A nanobody against a DUF6299 protein from Streptomyces

A phenylalanine on a strand of the target, a DUF6299 domain-containing protein from Streptomyces, offers a binder both an aromatic ring to lean on and a backbone to hydrogen-bond with. Around it lies a largely nonpolar site of strands and loops. All structures and changes in binding described here are computational predictions, not experimental observations.

Target sequence: MTETVTVDAPARLAADGNVTVSGTYRCADSKGPTFVSSSIGQKDSTNRYAIGGTVAECDGKVHRWENKSKPAPATLKRGKADVEATIVELRPMEGLGGLPLPHFHAALKKNVTLSKA

Starting nanobody: DVQLVESGGGLVQAGGSLRVSCAASGRDTSFNMMGWFRQAPGKEREFVAAILISLDKTYYADSVKGRFTISRDSAKNTVYLQMNSLKPEDTAVYYCAASQRTSPDVDSVEDFFDYWGQGTQVTVSS

A model of the two together, with the target as the first chain:
Amino acid sequence: MTETVTVDAPARLAADGNVTVSGTYRCADSKGPTFVSSSIGQKDSTNRYAIGGTVAECDGKVHRWENKSKPAPATLKRGKADVEATIVELRPMEGLGGLPLPHFHAALKKNVTLSKA
Amino acid sequence: DVQLVESGGGLVQAGGSLRVSCAASGRDTSFNMMGWFRQAPGKEREFVAAILISLDKTYYADSVKGRFTISRDSAKNTVYLQMNSLKPEDTAVYYCAASQRTSPDVDSVEDFFDYWGQGTQVTVSS
């Protein structure tokens, strides 16, 4: 079974500064809370901006994800960007204060255009 | 190679505050988790606080909740621990730790962290 995450092109930048990224995912055999996380960056900036998180259902079927967030400070511009998306599961570890440890099911980095929403 | 360098430790009166920092440098500083552990004399090293970077989630040991705040500056690859309302029981060497692991297939939480700083001493006088 191949676990995957994809990123749609383009990503969207709204007039109010909200960024929307989206795509598809498929995962299986999750034992704990699982999320599609994403971040976006542009070559003119050293910063990467986290764009929300979607709760993932790891049932072996393809689902869509969409993350929306307003980065602060908002320095993103329309044009070339790159999105990183991951499927990350949080697994609790006994005896250590409840610190969950991540298990990554899939990851993708993709160049996209950040377009007018 | 990756290096973690702590700074900001020192002597402080009970009830006071202190901020320690951990700067990461090296060829690949793409960590999945960064955090702080501490070791008091004669005790085992214990978890204090961590950030799960991909989800921007923070976690705290019960003994420090509400008093300590972990934060991160991604542009500088730096993690901070703001320690408020300090108690003599907080006296310890504080270690920065980081992980690039993608699976929690380890025997203990400490084993998840492959990179460790040399530690910075925090002493809280009564």

Numbering runs sequentially along each chain, not by an antibody scheme. That phenylalanine is target F104. Binder N32 in CDR1 and T102 in CDR3 rest against it, and T102 also pairs with its backbone. CDR2 covers target F35, S37, V88 and L90, while the rest of CDR3 spans target R91, M93, L96, L99 and L101 through H103. Each mutant is built on and compared with the template, the best design so far.

The substitution L55F, in CDR2, gives a much lower predicted affinity. The template's leucine sits against target F35, S37, V88 and L90, but the mutant yields no reliable model of the complex. The larger ring may be hard to accommodate in this particular template, though there are no new contacts from which to judge.

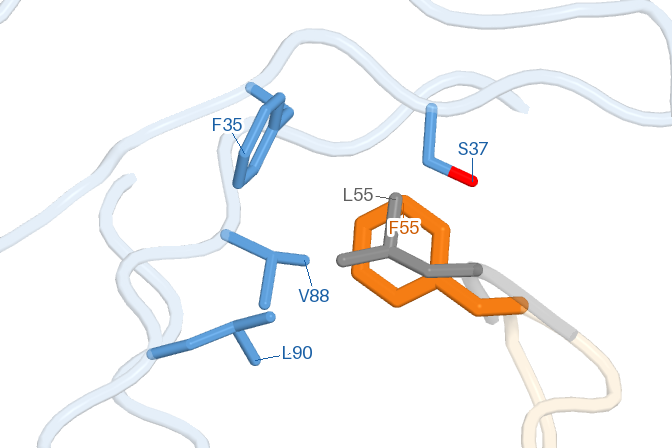
L55F beside target F35, S37, V88 and L90, with the old side chain gray, the new one orange and target residues blue. Throughout, dashed lines are the polar contacts of just the one model drawn; some don't hold up in repeat predictions, and the text doesn't count them.

L55I comes out behind in the prediction. Isoleucine only grazes target S37 and V88 and gives up F35 and L90, while binder V109 loses target M93. The two isomers are similarly hydrophobic, so shape is the likely cause: isoleucine branches nearer the backbone and seems unable to fill the same space.

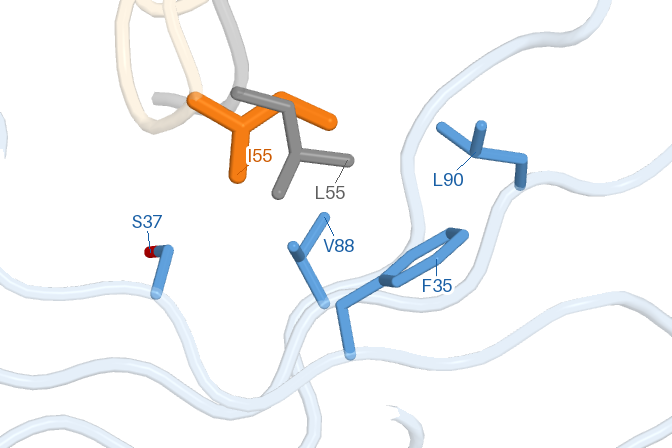
L55I with target F35, S37, V88 and L90.

With N32F in CDR1, predicted affinity is far lower. The asparagine lies against target F104, and with phenylalanine in its place the complex cannot be modelled with confidence. Aromatic rings often pair well, but this position may lack room for one.

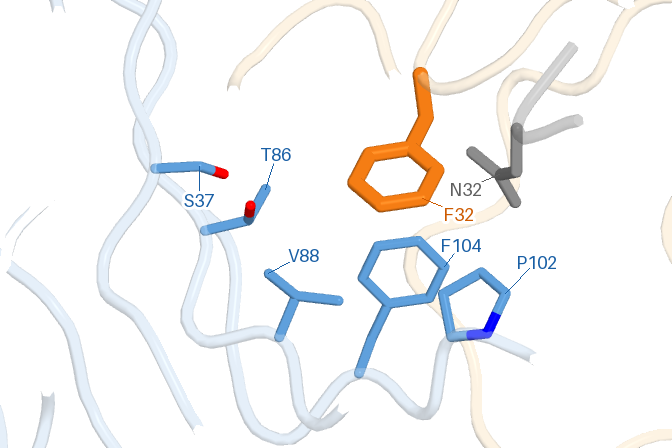
N32F near target S37, T86, V88, P102 and F104.

The double mutant A50D+T102Y falls behind the template in the prediction. In CDR2, A50 touches target L99, whereas aspartate finds no stable partner. In CDR3, tyrosine keeps the threonine's backbone bond and packing with target F104. Binder M33 and P104 gain target P102, but binder L52, Y59 and P104 lose target L90, L99 and R91, respectively. A charge beside a leucine is a plausible liability, though the effects of the two substitutions cannot be separated.

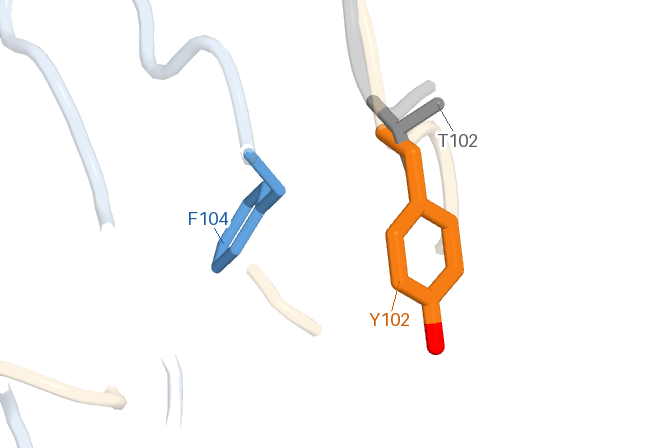
T102Y with target F104.

For L55F+P104A, predicted affinity is higher, and this mutant becomes the template. Binder F55 lies against target F35, V88 and L90, without the leucine's contact with S37. In CDR3, A104 retains the proline's packing on target R91, L101 and H103 and adds a backbone hydrogen bond to H103. Neighboring binder D105 forms a salt bridge with target R91, although V109 loses M93. Since L55F alone is predicted to do so poorly, the alanine appears to make the difference, perhaps by letting CDR3 settle into a position compatible with the ring. Whether F55 itself improves on leucine remains open.

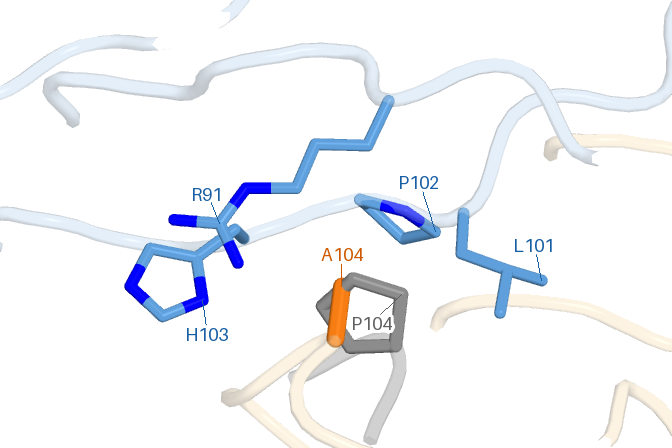
P104A with target R91, L101, P102 and H103.

A104E comes out far behind in the prediction. The alanine fits against target R91, L101 and H103, while the glutamate mutant has no dependable pose. A nearby arginine might seem to invite an acid, but a longer, charged side chain probably suits this close-packed spot poorly.

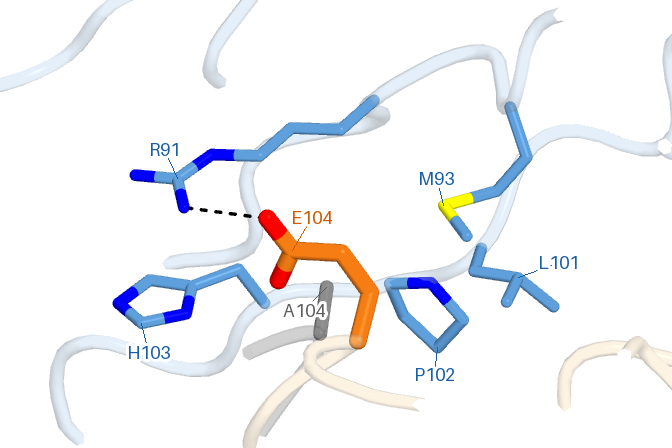
A104E among target R91, M93, L101, P102 and H103.

S30R, in CDR1, comes out ahead in the prediction and is carried forward. The serine has no lasting contact with the target, whereas arginine reaches target E84 and forms a salt bridge. It also approaches the like charge of target R48, but the attraction apparently outweighs that repulsion.

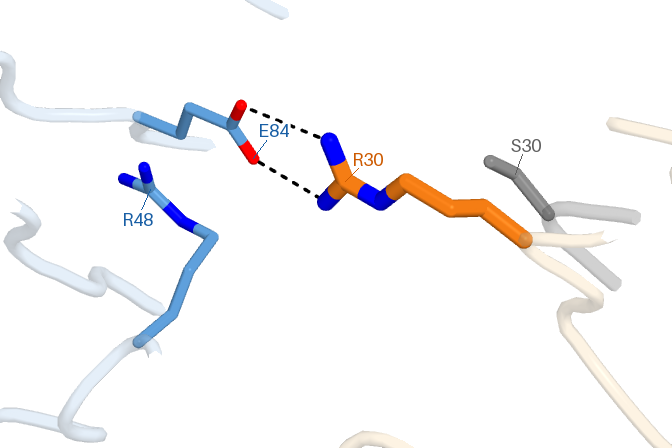
S30R with target R48 and E84.

Predicted affinity is essentially unchanged by E110L in CDR3, and the template keeps its glutamate. Neither side chain makes a steady contact with the target, so the added hydrophobic surface presumably has nothing to bury itself against.

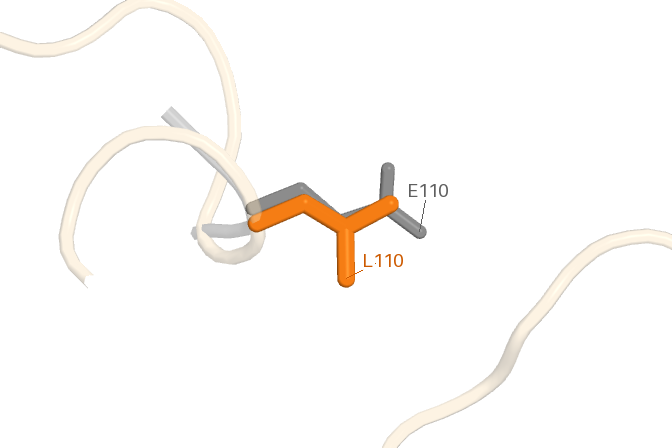
E110L, with no target residue close enough to be drawn.

The CDR3 substitution D105Y lowers predicted affinity. The aspartate's salt bridge with target R91 gives way to tyrosine packing against R91 and H103. Although the ring finds surface to cover, a complementary charge seems to be worth more beside this arginine.

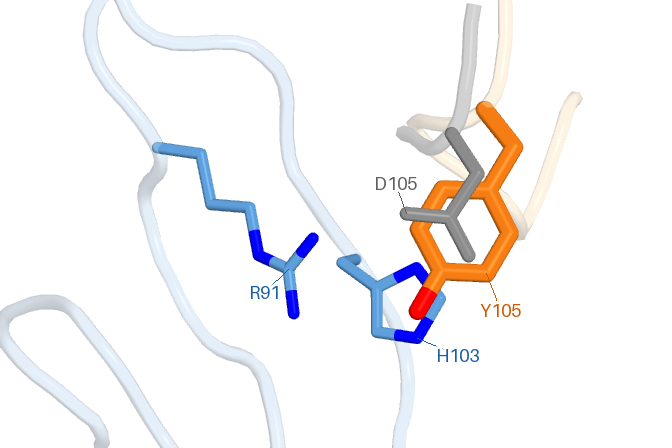
D105Y with target R91 and H103.

With S54I in CDR2, predicted affinity is higher, and the template takes on the isoleucine. Where serine has no consistent partner, the larger side chain meets target S37, V88 and F104. The gain probably comes from covering more of the mostly nonpolar strand surface next to binder F55.

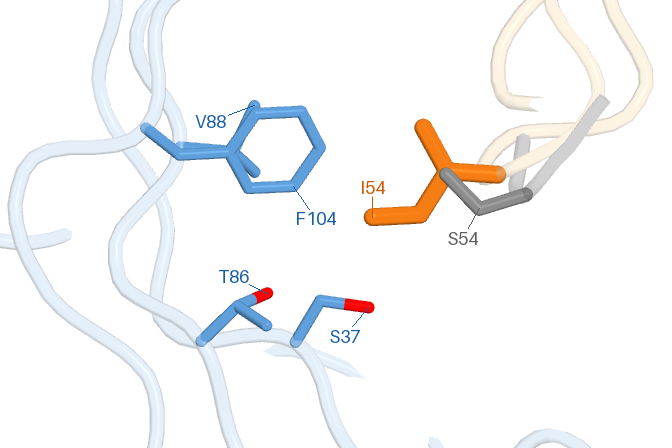
S54I with target S37, T86, V88 and F104.

A104P, which restores the starting residue, comes out behind in the prediction. Proline touches target R91, L101 and H103 just as alanine does, but the backbone hydrogen bond to H103 disappears. Proline has no amide hydrogen to donate and also restricts the backbone, either of which could explain the loss. This single substitution supports a real contribution from alanine to the predicted gain of L55F+P104A.

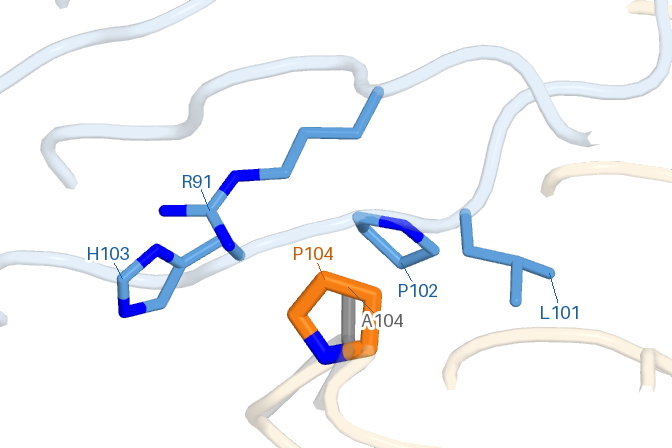
A104P with target R91, L101, P102 and H103.

Predicted affinity is also lower for A104P+V109P, both in CDR3. Binder P104 adds a contact with target P102 but again lacks the bond to H103. P109 touches target M93 as well as L96, the valine's only partner in this template, and the salt bridge between binder D105 and target R91 is lost. The extra packing does not appear to repay the missing polar interactions, and the effect of V109P alone is unknown.

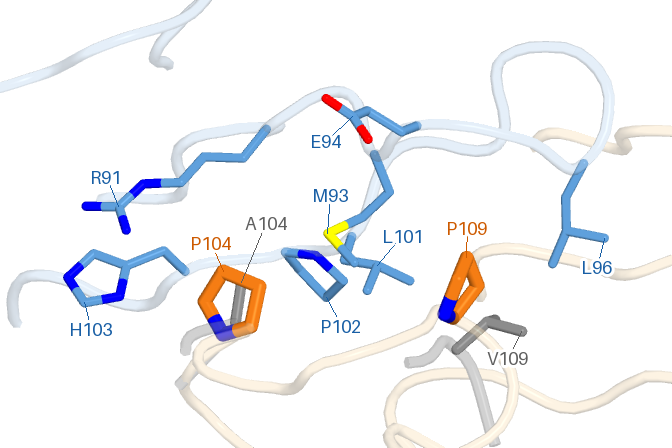
A104P+V109P with target R91, M93, L96, L101, P102 and H103.

A104Y leaves the mutant far behind in the prediction. Tyrosine keeps the packing on target R91, L101 and H103, adds P102 and hydrogen-bonds to E89. However, both the backbone bond to H103 and the salt bridge from binder D105 to R91 are gone, suggesting that the bulky ring displaces the loop. Together with the glutamate and proline mutants, this points to a need for a small residue with a free backbone amide.

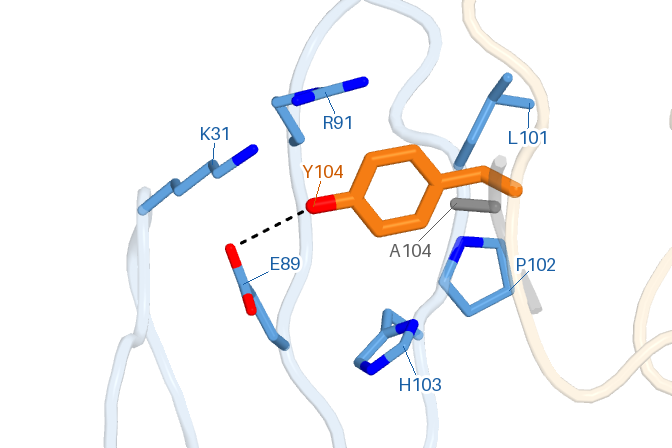
A104Y with target E89, R91, L101, P102 and H103.

L52I, in CDR2, raises predicted affinity and joins the template. Isoleucine preserves the leucine's contacts with target L90 and P102 and also reaches P100. Elsewhere, binder V109 regains target M93, while I54 loses F104. The same exchange is unfavorable in the prediction at binder position 55, so the preferred branching seems to depend on the local shape of the surface.

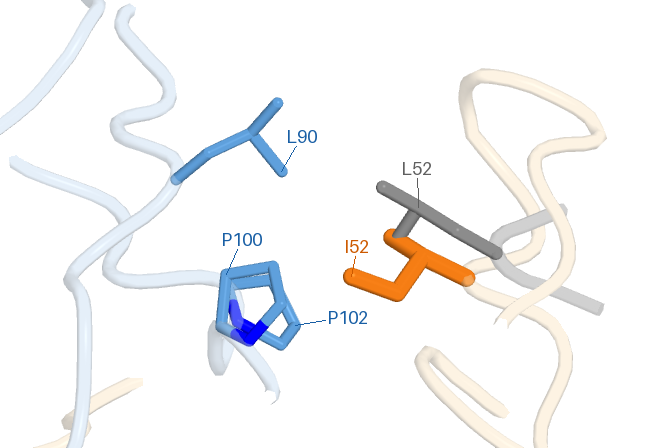
L52I with target L90, P100 and P102.

With N32D, predicted affinity is much lower. The asparagine rests on target F104, but no trustworthy pose emerges for the aspartate. Because the two are nearly the same size, bulk cannot be the whole story at this position. Placing a charge beside the ring, or losing the side-chain amide as a hydrogen-bond donor, may be costly.

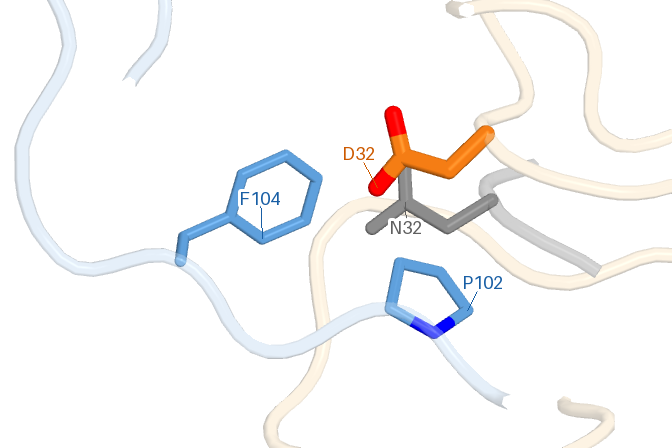
N32D near target P102 and F104.

F55D comes out far behind in the prediction. The phenylalanine covers target F35, V88 and L90, whereas aspartate merely brushes L90. Binder I54 recovers target F104, but I52 loses P100. A short, charged side chain likely leaves this hydrophobic patch uncovered and is itself costly to strip of water.

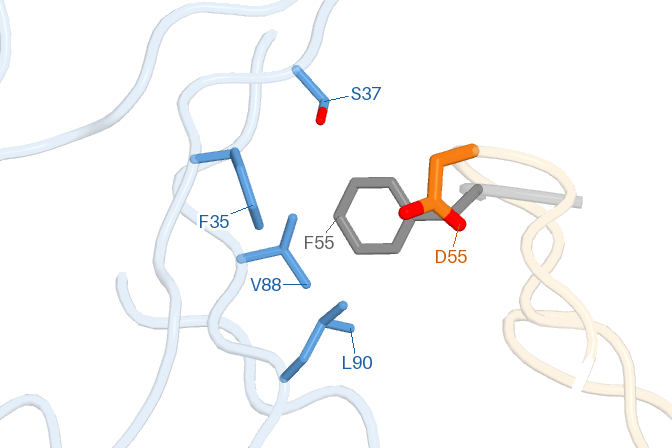
F55D with target F35, S37, V88 and L90.

The best design overall is S30R+L52I+S54I+L55F+P104A. Its predicted affinity is far higher than that of the starting nanobody, and its interface is modelled with confidence.

Final nanobody: DVQLVESGGGLVQAGGSLRVSCAASGRDTRFNMMGWFRQAPGKEREFVAAIIIIFDKTYYADSVKGRFTISRDSAKNTVYLQMNSLKPEDTAVYYCAASQRTSADVDSVEDFFDYWGQGTQVTVSS

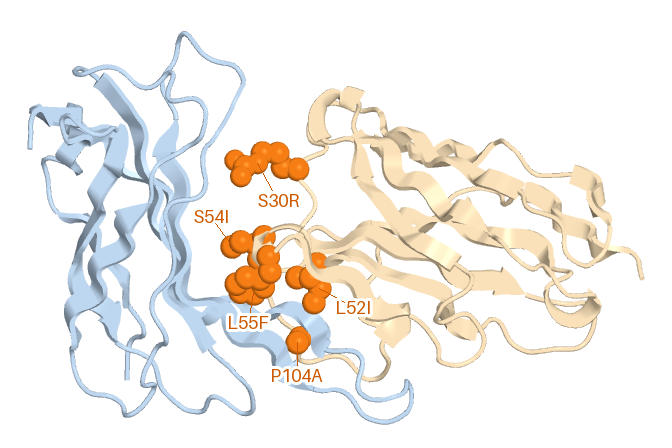
The whole final complex, with the target pale blue, the binder pale orange and side chains that differ from the start as orange spheres.

Against this target, the predictions favor well-fitted hydrophobic side chains in CDR2: isoleucine at binder 52 for target L90, P100 and P102, isoleucine at 54 for S37 and V88, and phenylalanine at 55, when accompanied by A104, for F35, V88 and L90. Binder M33, F47, Y59, V109 and F112 complete the nonpolar cover, together spanning target M93, L96 and L99 through P102.

They also favor a few precisely placed polar groups. In CDR3, the backbone of binder T102 pairs with target F104, and a small alanine at binder 104 allows a backbone bond to target H103. Neutral N32 suits the spot beside the target F104 ring. Binder R30 and D105 supply the opposite charges for target E84 and R91.

The choices to avoid, according to the predictions, are proline, glutamate or tyrosine at binder 104, phenylalanine or aspartate at 32, isoleucine or aspartate at 55, F55 together with P104 in the starting background, and a ring in place of the charge at 105. Added hydrophobicity brings no predicted benefit at binder 110, where there is no target surface to meet.